The target is the protease inhibitor Inh from Wenxinia saemankumensis.

Target sequence: MIVPPEPVELEAGLPFMGSWDCDGMARMTFRPDGYDQGGVVLTYAQLEEIVPGRMWGIVMTDGYVVTVEADGSDWLTWHSPQSGDTFRCRRIEEG

Starting minibinder sequence: NLKKVIEIFKKILKVVIERIKENLSEEKKKIAEKMLKLVDEITVENLEKSEEILEELAEDVEELEEELSEKERKQLIFNIRVLLLAVKVEKASQ

In silico complex, binder last:
């Protein structure tokens, strides 16, 4: 029997936290306790900082990987190294 | 953690190269096979060599370029860039 990794919680202050509108796709939302990709909710297994303060690799508990690169407070480049999809995302303000 | 970044993205890069290789001409398949051998040599124990390997891999993508879709080319370059940035950051910290 394969034991899935235990979910981890991420820091709320990370630059990629919040909601993002990506290139006409459904919205992407990073919360401390999980990631919502267009209505599909995943939990985090691992966070790796690739470039300090700017780029991260995020591994989900099901093995899915997302790379995010912050560009100021309002823009995020979202990339799946497994599928090759890349989106430029704009932060959606709460309101 | 650099070791984990390298471990994760090496595996993904190999899968990507293998998938792309299947649709290449025989001439270009030889380049992809060289790239797979180079990826196996990337290691945290030799960052200088790993940086040189990653720079060579980026050049090898240019040799494949005529037979790659734009998406395939971007995927290869991005995966190589992630590893190269990780290696460079770790070198600077030493």

All structures and changes in binding described here were predicted by computation, and none was measured.

## Design 1: I77L

Ile77, in the binder's fourth helix, had no steady contact with the target. Adding I77L to the binder was predicted to make binding weaker, so the starting design remained the running best. The variant could not be placed on the target with confidence. The contacts did not explain this, though leucine's different branching may have disturbed the binder's own packing.

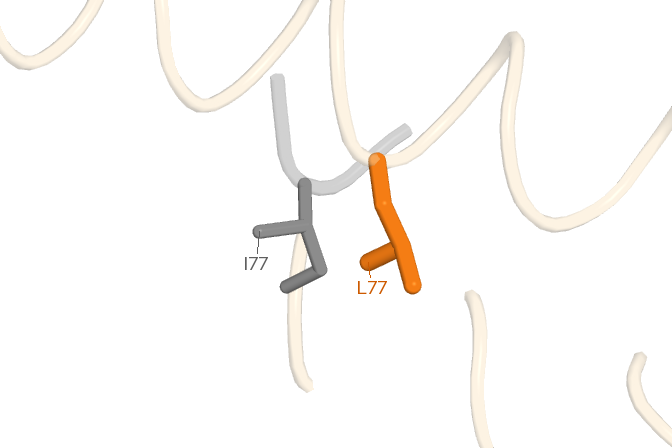
Close-up of I77L, with the old side chain in gray and the new one in orange; target residues, blue in these close-ups, are too distant to be drawn here. Only one of the repeated predictions is pictured each time, with dashes for its possible hydrogen bonds; the description keeps to bonds found in a majority of the models.

## Design 2: V89E

Val89, near the end of the binder's fourth helix, rested against the target's Pro52. The modelled grip of the V89E variant tightened, and it became the running best. Glu89 made no lasting target contact, and the binder's Leu85 came away from the target's Met55. Lost contacts could hardly account for a gain, but glutamate may have suited an exposed helical site better than β-branched valine.

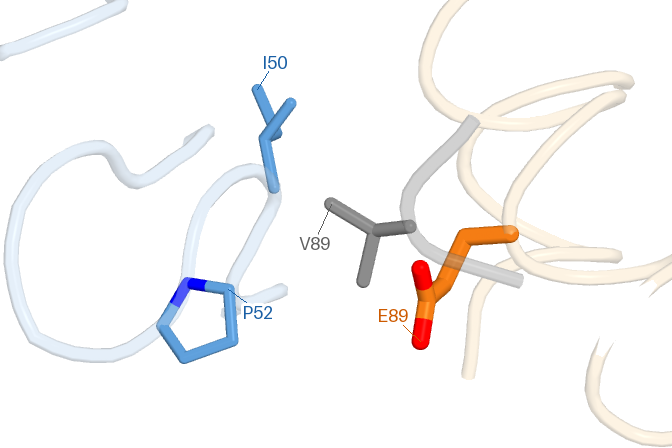
Close-up of V89E with the target's Ile50 and Pro52.

## Design 3: N1S/F9Y

The binder's Asn1 made a backbone hydrogen bond to the target's Glu48, and Phe9, in the first helix, packed against the target's Pro81. The N1S/F9Y variant's affinity was estimated to be far higher than that of the running best, and both mutations were carried forward.

Ser1 kept the backbone bond. Tyr9 lay against the target's Ile50 and Pro81 and hydrogen-bonded to its Thr67, while the binder's Ile8 and Asn79 gained packing on the target's Val59 and Pro81, respectively. Tyrosine plausibly helped by adding a polar anchor to an aromatic ring, although neither mutation was tested alone.

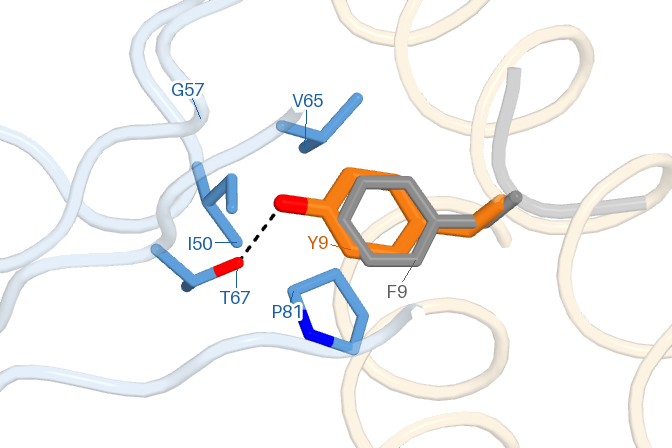
Close-up of F9Y with the target's Ile50, Gly57, Val65, Thr67 and Pro81.

## Design 4: R19Y

Arg19, in the binder's first helix, hydrogen-bonded to the backbone of the target's Gln82. As a variant of the running best, R19Y was predicted to be a much weaker binder and was dropped. Tyr19 found no stable contact with the target. Arginine's long, flexible side chain could probably deliver a hydrogen-bond donor to this loop where a rigid ring could not.

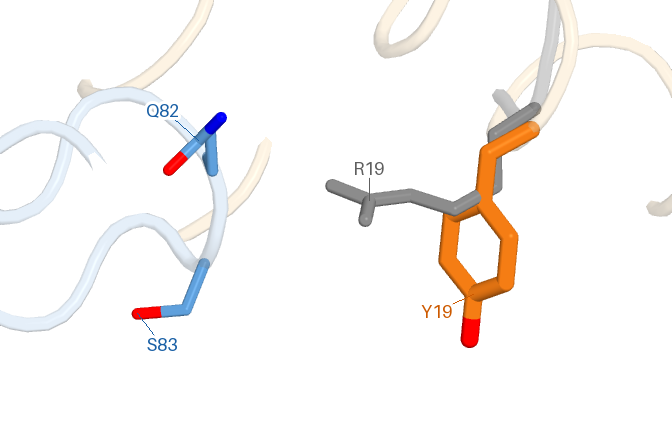
Close-up of R19Y with the target's Gln82 and Ser83.

## Design 5: N79K

Asn79, in the binder's fourth helix, packed against the target's Pro81 and hydrogen-bonded to its backbone. Adding N79K was expected to make binding much weaker, and it was not kept. No reliable binding mode emerged. A short amide seemed to fit closely against this loop, where a longer, charged lysine may have been hard to accommodate.

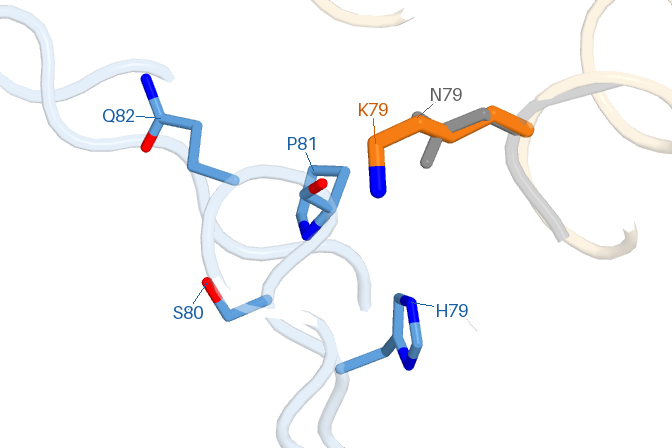
Close-up of N79K, laid onto the earlier design's pose, with the target's His79, Ser80, Pro81 and Gln82.

## Design 6: I12V/L85Y

Ile12, in the binder's first helix, packed against the target's Val65, Pro81 and Gln82, while Leu85, in the fourth, only grazed the target's Ile50 and Val51. The computed grip of the I12V/L85Y variant neither tightened nor loosened appreciably, and the running best stood.

Val12 no longer reached Val65, but Tyr85 settled onto Ile50 and Val51. The binder's Ile8 picked up Val65 and its Phe78 picked up Pro81, against which its Asn79 stopped packing. The gains and losses may have roughly cancelled.

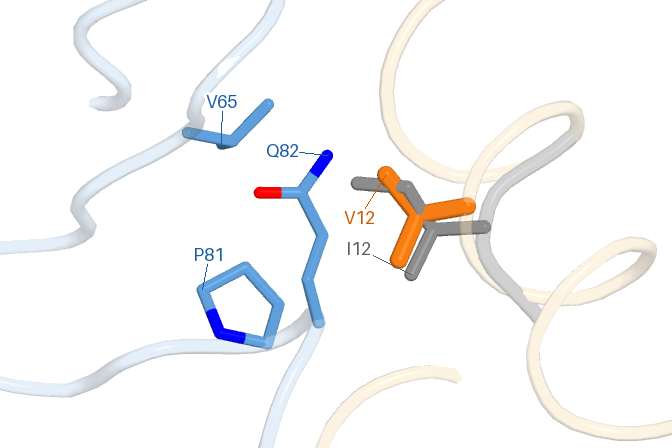
Close-up of I12V with the target's Val65, Pro81 and Gln82.

## Design 7: I8K/L85F

The binder's Ile8, in the first helix, sat on the target's Val59, and its Leu85 brushed the target's Ile50 and Val51. The I8K/L85F variant's affinity was estimated to be far lower than that of the running best, and both mutations were discarded. Its position on the target was uncertain. Since a ring had been accommodated at position 85 in design 6, the likelier culprit was lysine's charge against nonpolar Val59, though the mutations were not separated.

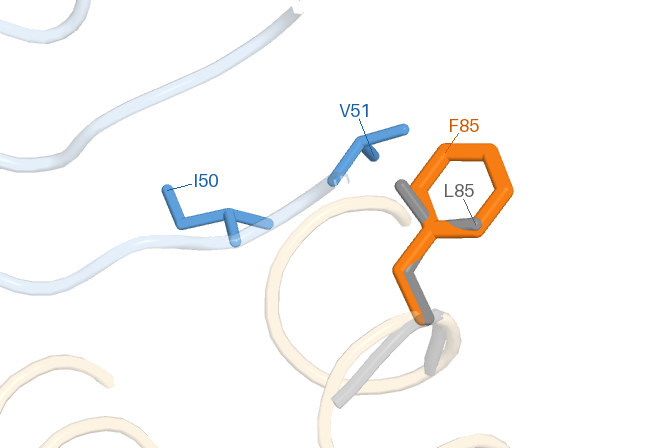
Close-up of L85F, laid onto the earlier design's pose, with the target's Ile50 and Val51.

## Design 8: V5P/I12V

In the binder's first helix, Val5 packed against the target's Glu48 and Ile50, and Ile12 against its Val65, Pro81 and Gln82. As a variant of the running best, V5P/I12V was modelled as a much weaker binder and was set aside. It had no dependable pose. Val12 had been compatible with a defined complex in design 6, so suspicion fell on proline, which lacks a backbone NH and may have distorted the helix where it met the target.

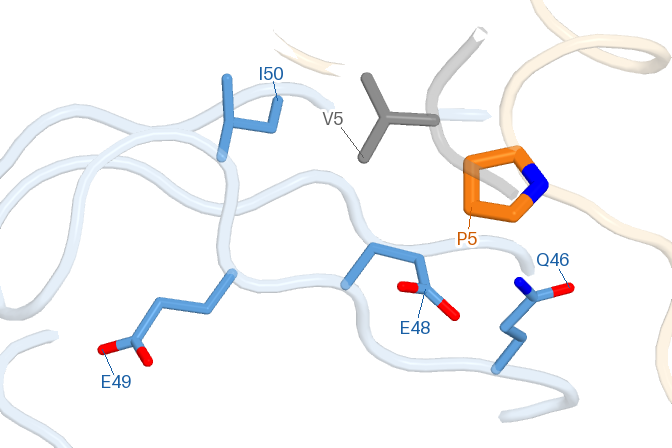
Close-up of V5P with the target's Gln46, Glu48, Glu49 and Ile50.

## Design 9: I12V

Here I12V was tried alone, shortening the binder side chain that bridged the target's Val65, Pro81 and Gln82. Adding it was predicted to make binding weaker, so Ile12 stayed. Val12 held on to Pro81 and Gln82 but lost Val65, suggesting that isoleucine's extra carbon was needed to span strand and loop. By implication, L85Y had offset this cost in design 6.

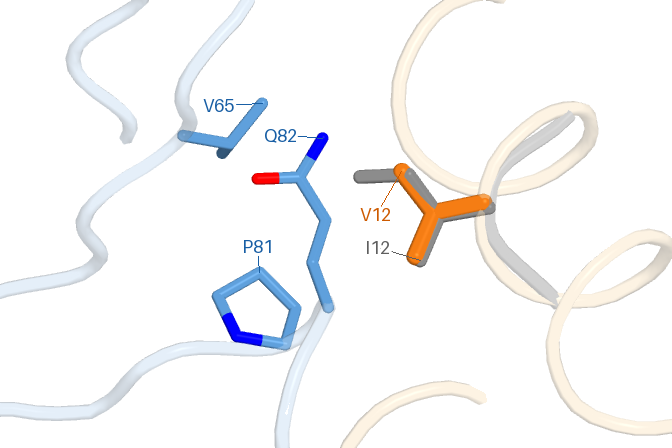
Close-up of I12V with the target's Val65, Pro81 and Gln82.

## Design 10: K4T/Y9V

Lys4, in the binder's first helix, lay against the target's Glu48, and Tyr9 engaged the target's Ile50, Thr67 and Pro81. The predicted grip of the K4T/Y9V variant loosened greatly, leaving the running best unchanged.

Thr4 hydrogen-bonded to the target's Gln46 and Glu48 and packed against Gln46 and Val59, but Val9 retained only Pro81. Neighboring contacts shifted too: the binder's Leu2 and Val5 made new ones, while Ser1 lost its bond to Glu48, Val5 left Ile50 and Ile12 left Val65. Removing tyrosine's ring and hydroxyl probably outweighed the new bonds, although K4T may have shared the blame.

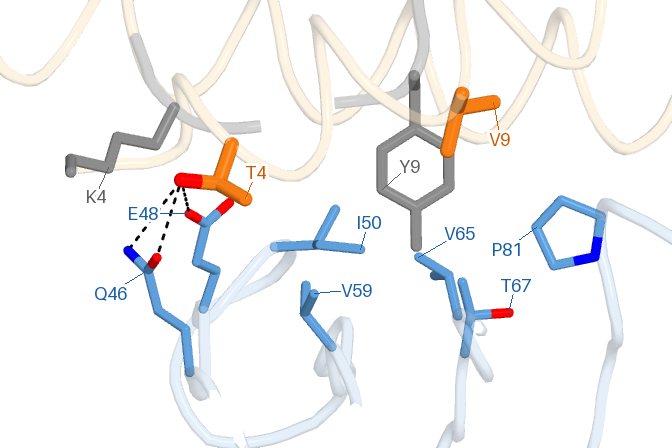
Close-up of K4T/Y9V with the target's Gln46, Glu48, Ile50, Val59, Val65, Thr67 and Pro81.

## Design 11: I17V/Q75A

Ile17, in the binder's first helix, had no persistent target contact. Gln75, in the fourth, hydrogen-bonded to the backbone of the target's Pro81 and Gln82 and packed against its Gly84. The I17V/Q75A variant's affinity was estimated to be higher than that of the running best, which it replaced.

Val17 also stayed clear of the target, and Ala75 only skimmed the loop. The binder's Val16 gained packing on the target's Gln82, and its Phe78 on Pro81. The binder's Lys71 lost packing on the target's Gly84 and Asp85, as did Asn79 on Pro81. A smaller residue at 75 may have let the loop settle differently against the helices, but the credit could not be divided between the mutations.

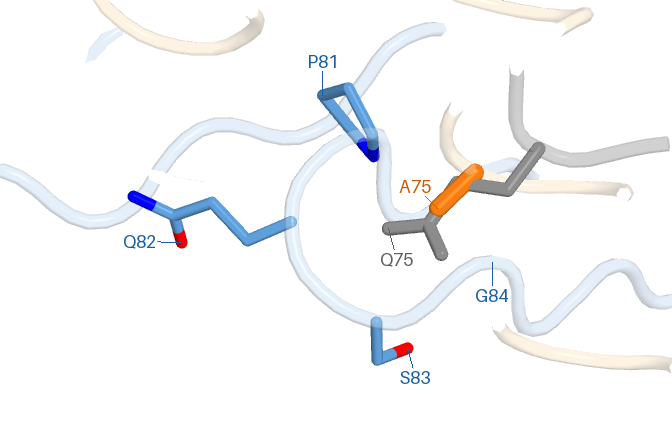
Close-up of Q75A with the target's Pro81, Gln82, Ser83 and Gly84.

## Design 12: V5A

The binder's Val5 rested on the target's Glu48 and Ile50. As a variant of the running best, V5A was computed to be a much weaker binder and was not adopted.

Ala5 reached only Glu48, and the binder's Val16 and Phe78 lost the target's Gln82 and Met55, respectively. New contacts formed from the binder's Leu2 to Ile50 and Tyr9 to Gly57, along with a salt bridge from its Arg81 to the target's Glu69. These apparently could not replace valine's nonpolar bulk against Ile50.

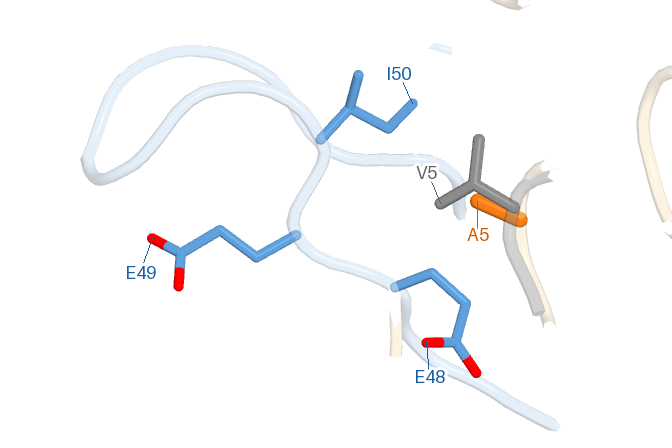
Close-up of V5A with the target's Glu48, Glu49 and Ile50.

## Design 13: R81K

The binder's Arg81, in the fourth helix, had no steady target partner in the running best. Adding R81K was expected to make binding about the same, and arginine was retained. Lys81 found no partner either. Exchanging one long, positive side chain for another presumably mattered little at a position that did not engage the target.

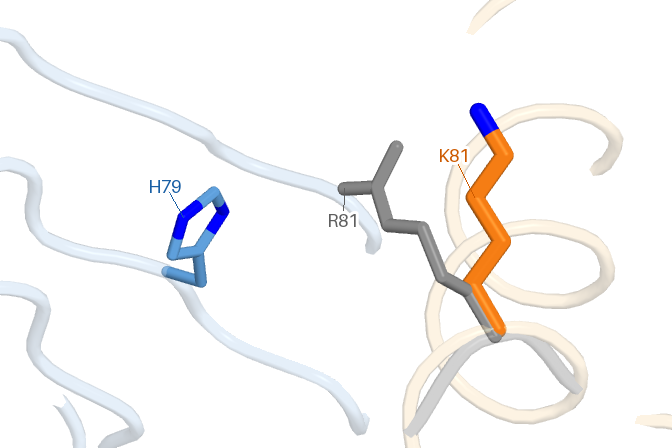
Close-up of R81K with the target's His79.

## Design 14: L2P/I12V

Leu2, at the start of the binder's first helix, lightly touched the target's Glu49 and Ile50, and Ile12 packed against the target's Val65, Pro81 and Gln82. The modelled grip of the L2P/I12V variant was essentially unchanged, and the running best stood.

Pro2 made no lasting contact, and Val12 again lost Val65. The binder's Ile8 gained the target's Gln46 and Glu48, while its Val5 left Glu48. Proline is often tolerated at the very start of a helix, and this rearrangement may have compensated for the shorter residue at 12.

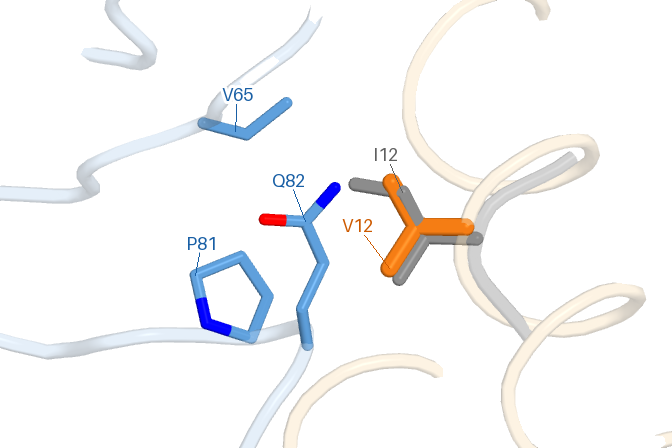
Close-up of I12V with the target's Val65, Pro81 and Gln82.

## Design 15: L2M/A75L

The binder's Leu2 just brushed the target's Glu49 and Ile50, and its Ala75 grazed the target's Pro81, Ser83 and Gly84. The L2M/A75L variant's affinity was estimated to be lower than that of the running best, so neither mutation was kept.

Met2 packed against Ile50, and Leu75 along the target's loop from Pro81 to Gly84. The binder's Lys71 regained packing on Gly84 and Asp85, but its Val16 lost Gln82. This partly reversed the shift in design 11, hinting that bulk at 75 held the loop away from the first helix, though an effect of Met2 could not be excluded.

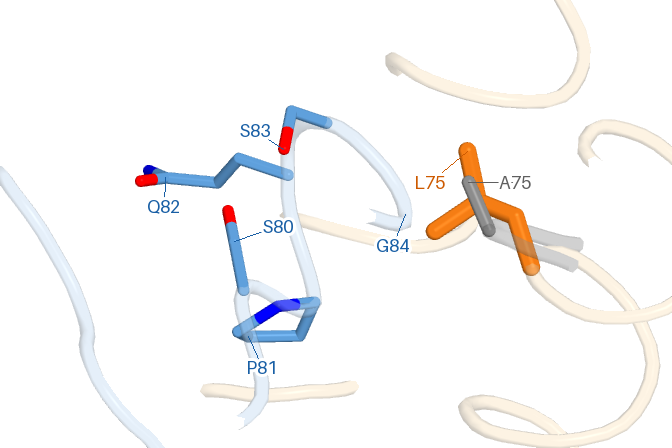
Close-up of A75L with the target's Ser80, Pro81, Gln82, Ser83 and Gly84.

## Design 16: I8E/R19Y

The binder's Ile8 packed against the target's Val59, and its Arg19 hydrogen-bonded to the backbone of the target's Gln82. As a variant of the running best, I8E/R19Y was predicted to be a much weaker binder and was dropped. No confident placement was found. R19Y had been costly alone and might have sufficed, but glutamate beside nonpolar Val59 and near the target's acidic Glu48 could have added to the damage.

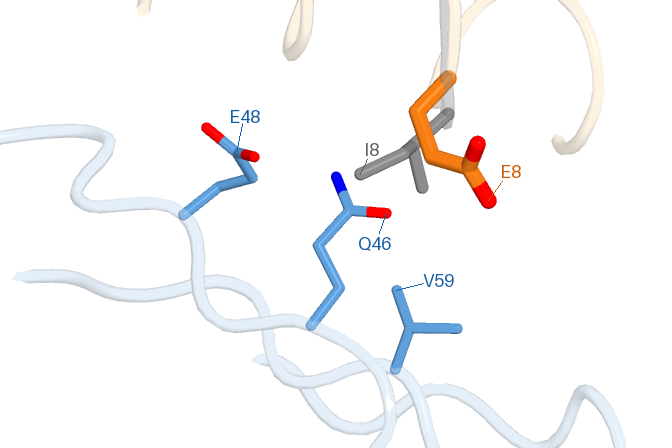
Close-up of I8E with the target's Gln46, Glu48 and Val59.

## The overall best and what the target wants

The best was design 11, which carried N1S/F9Y/I17V/Q75A/V89E. It had a confidently modelled interface and was predicted to bind far better than the starting design.

Final sequence: SLKKVIEIYKKILKVVVERIKENLSEEKKKIAEKMLKLVDEITVENLEKSEEILEELAEDVEELEEELSEKERKALIFNIRVLLLAVKEEKASQ

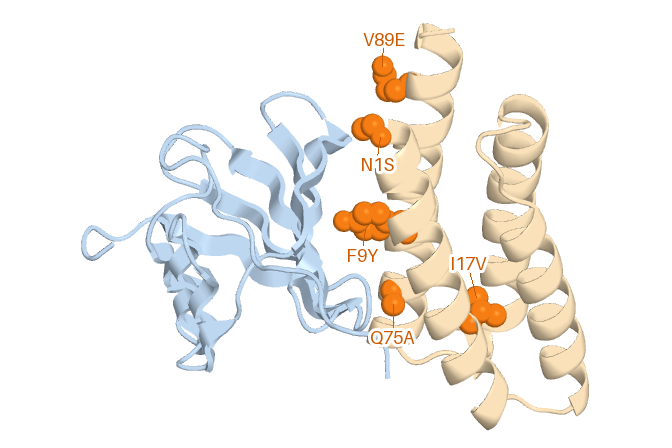
The whole final complex, with the target in pale blue, the binder in pale orange and the side chains that differ from the start as orange spheres.

The predictions favored a binder whose first and fourth helices covered the target's strands and its loop around Pro81. In the first helix, they favored branched nonpolar side chains: Val5 against the target's Ile50, Ile8 against Val59, and Ile12 reaching from Val65 to Pro81. Tyr9 combined ring packing with a hydrogen bond to the target's Thr67. In the fourth helix, Phe78 covered the target's Met55, Thr67, His79 and Pro81, Val82 met Ile50, and Lys71 formed a salt bridge with Asp85, though none of these binder residues was varied.

At the loop, the predictions favored the binder's Arg19 and Asn79 as hydrogen-bond partners for the target's backbone and, less certainly, a small residue at 75. They went against alanine at binder position 5, valine alone at 12, tyrosine at 19, leucine at 77 and lysine at 79. On evidence from paired mutations only, they also disfavored proline at 5, a charge at 8 and loss of the ring at 9. Added contacts did not by themselves guarantee tighter predicted binding.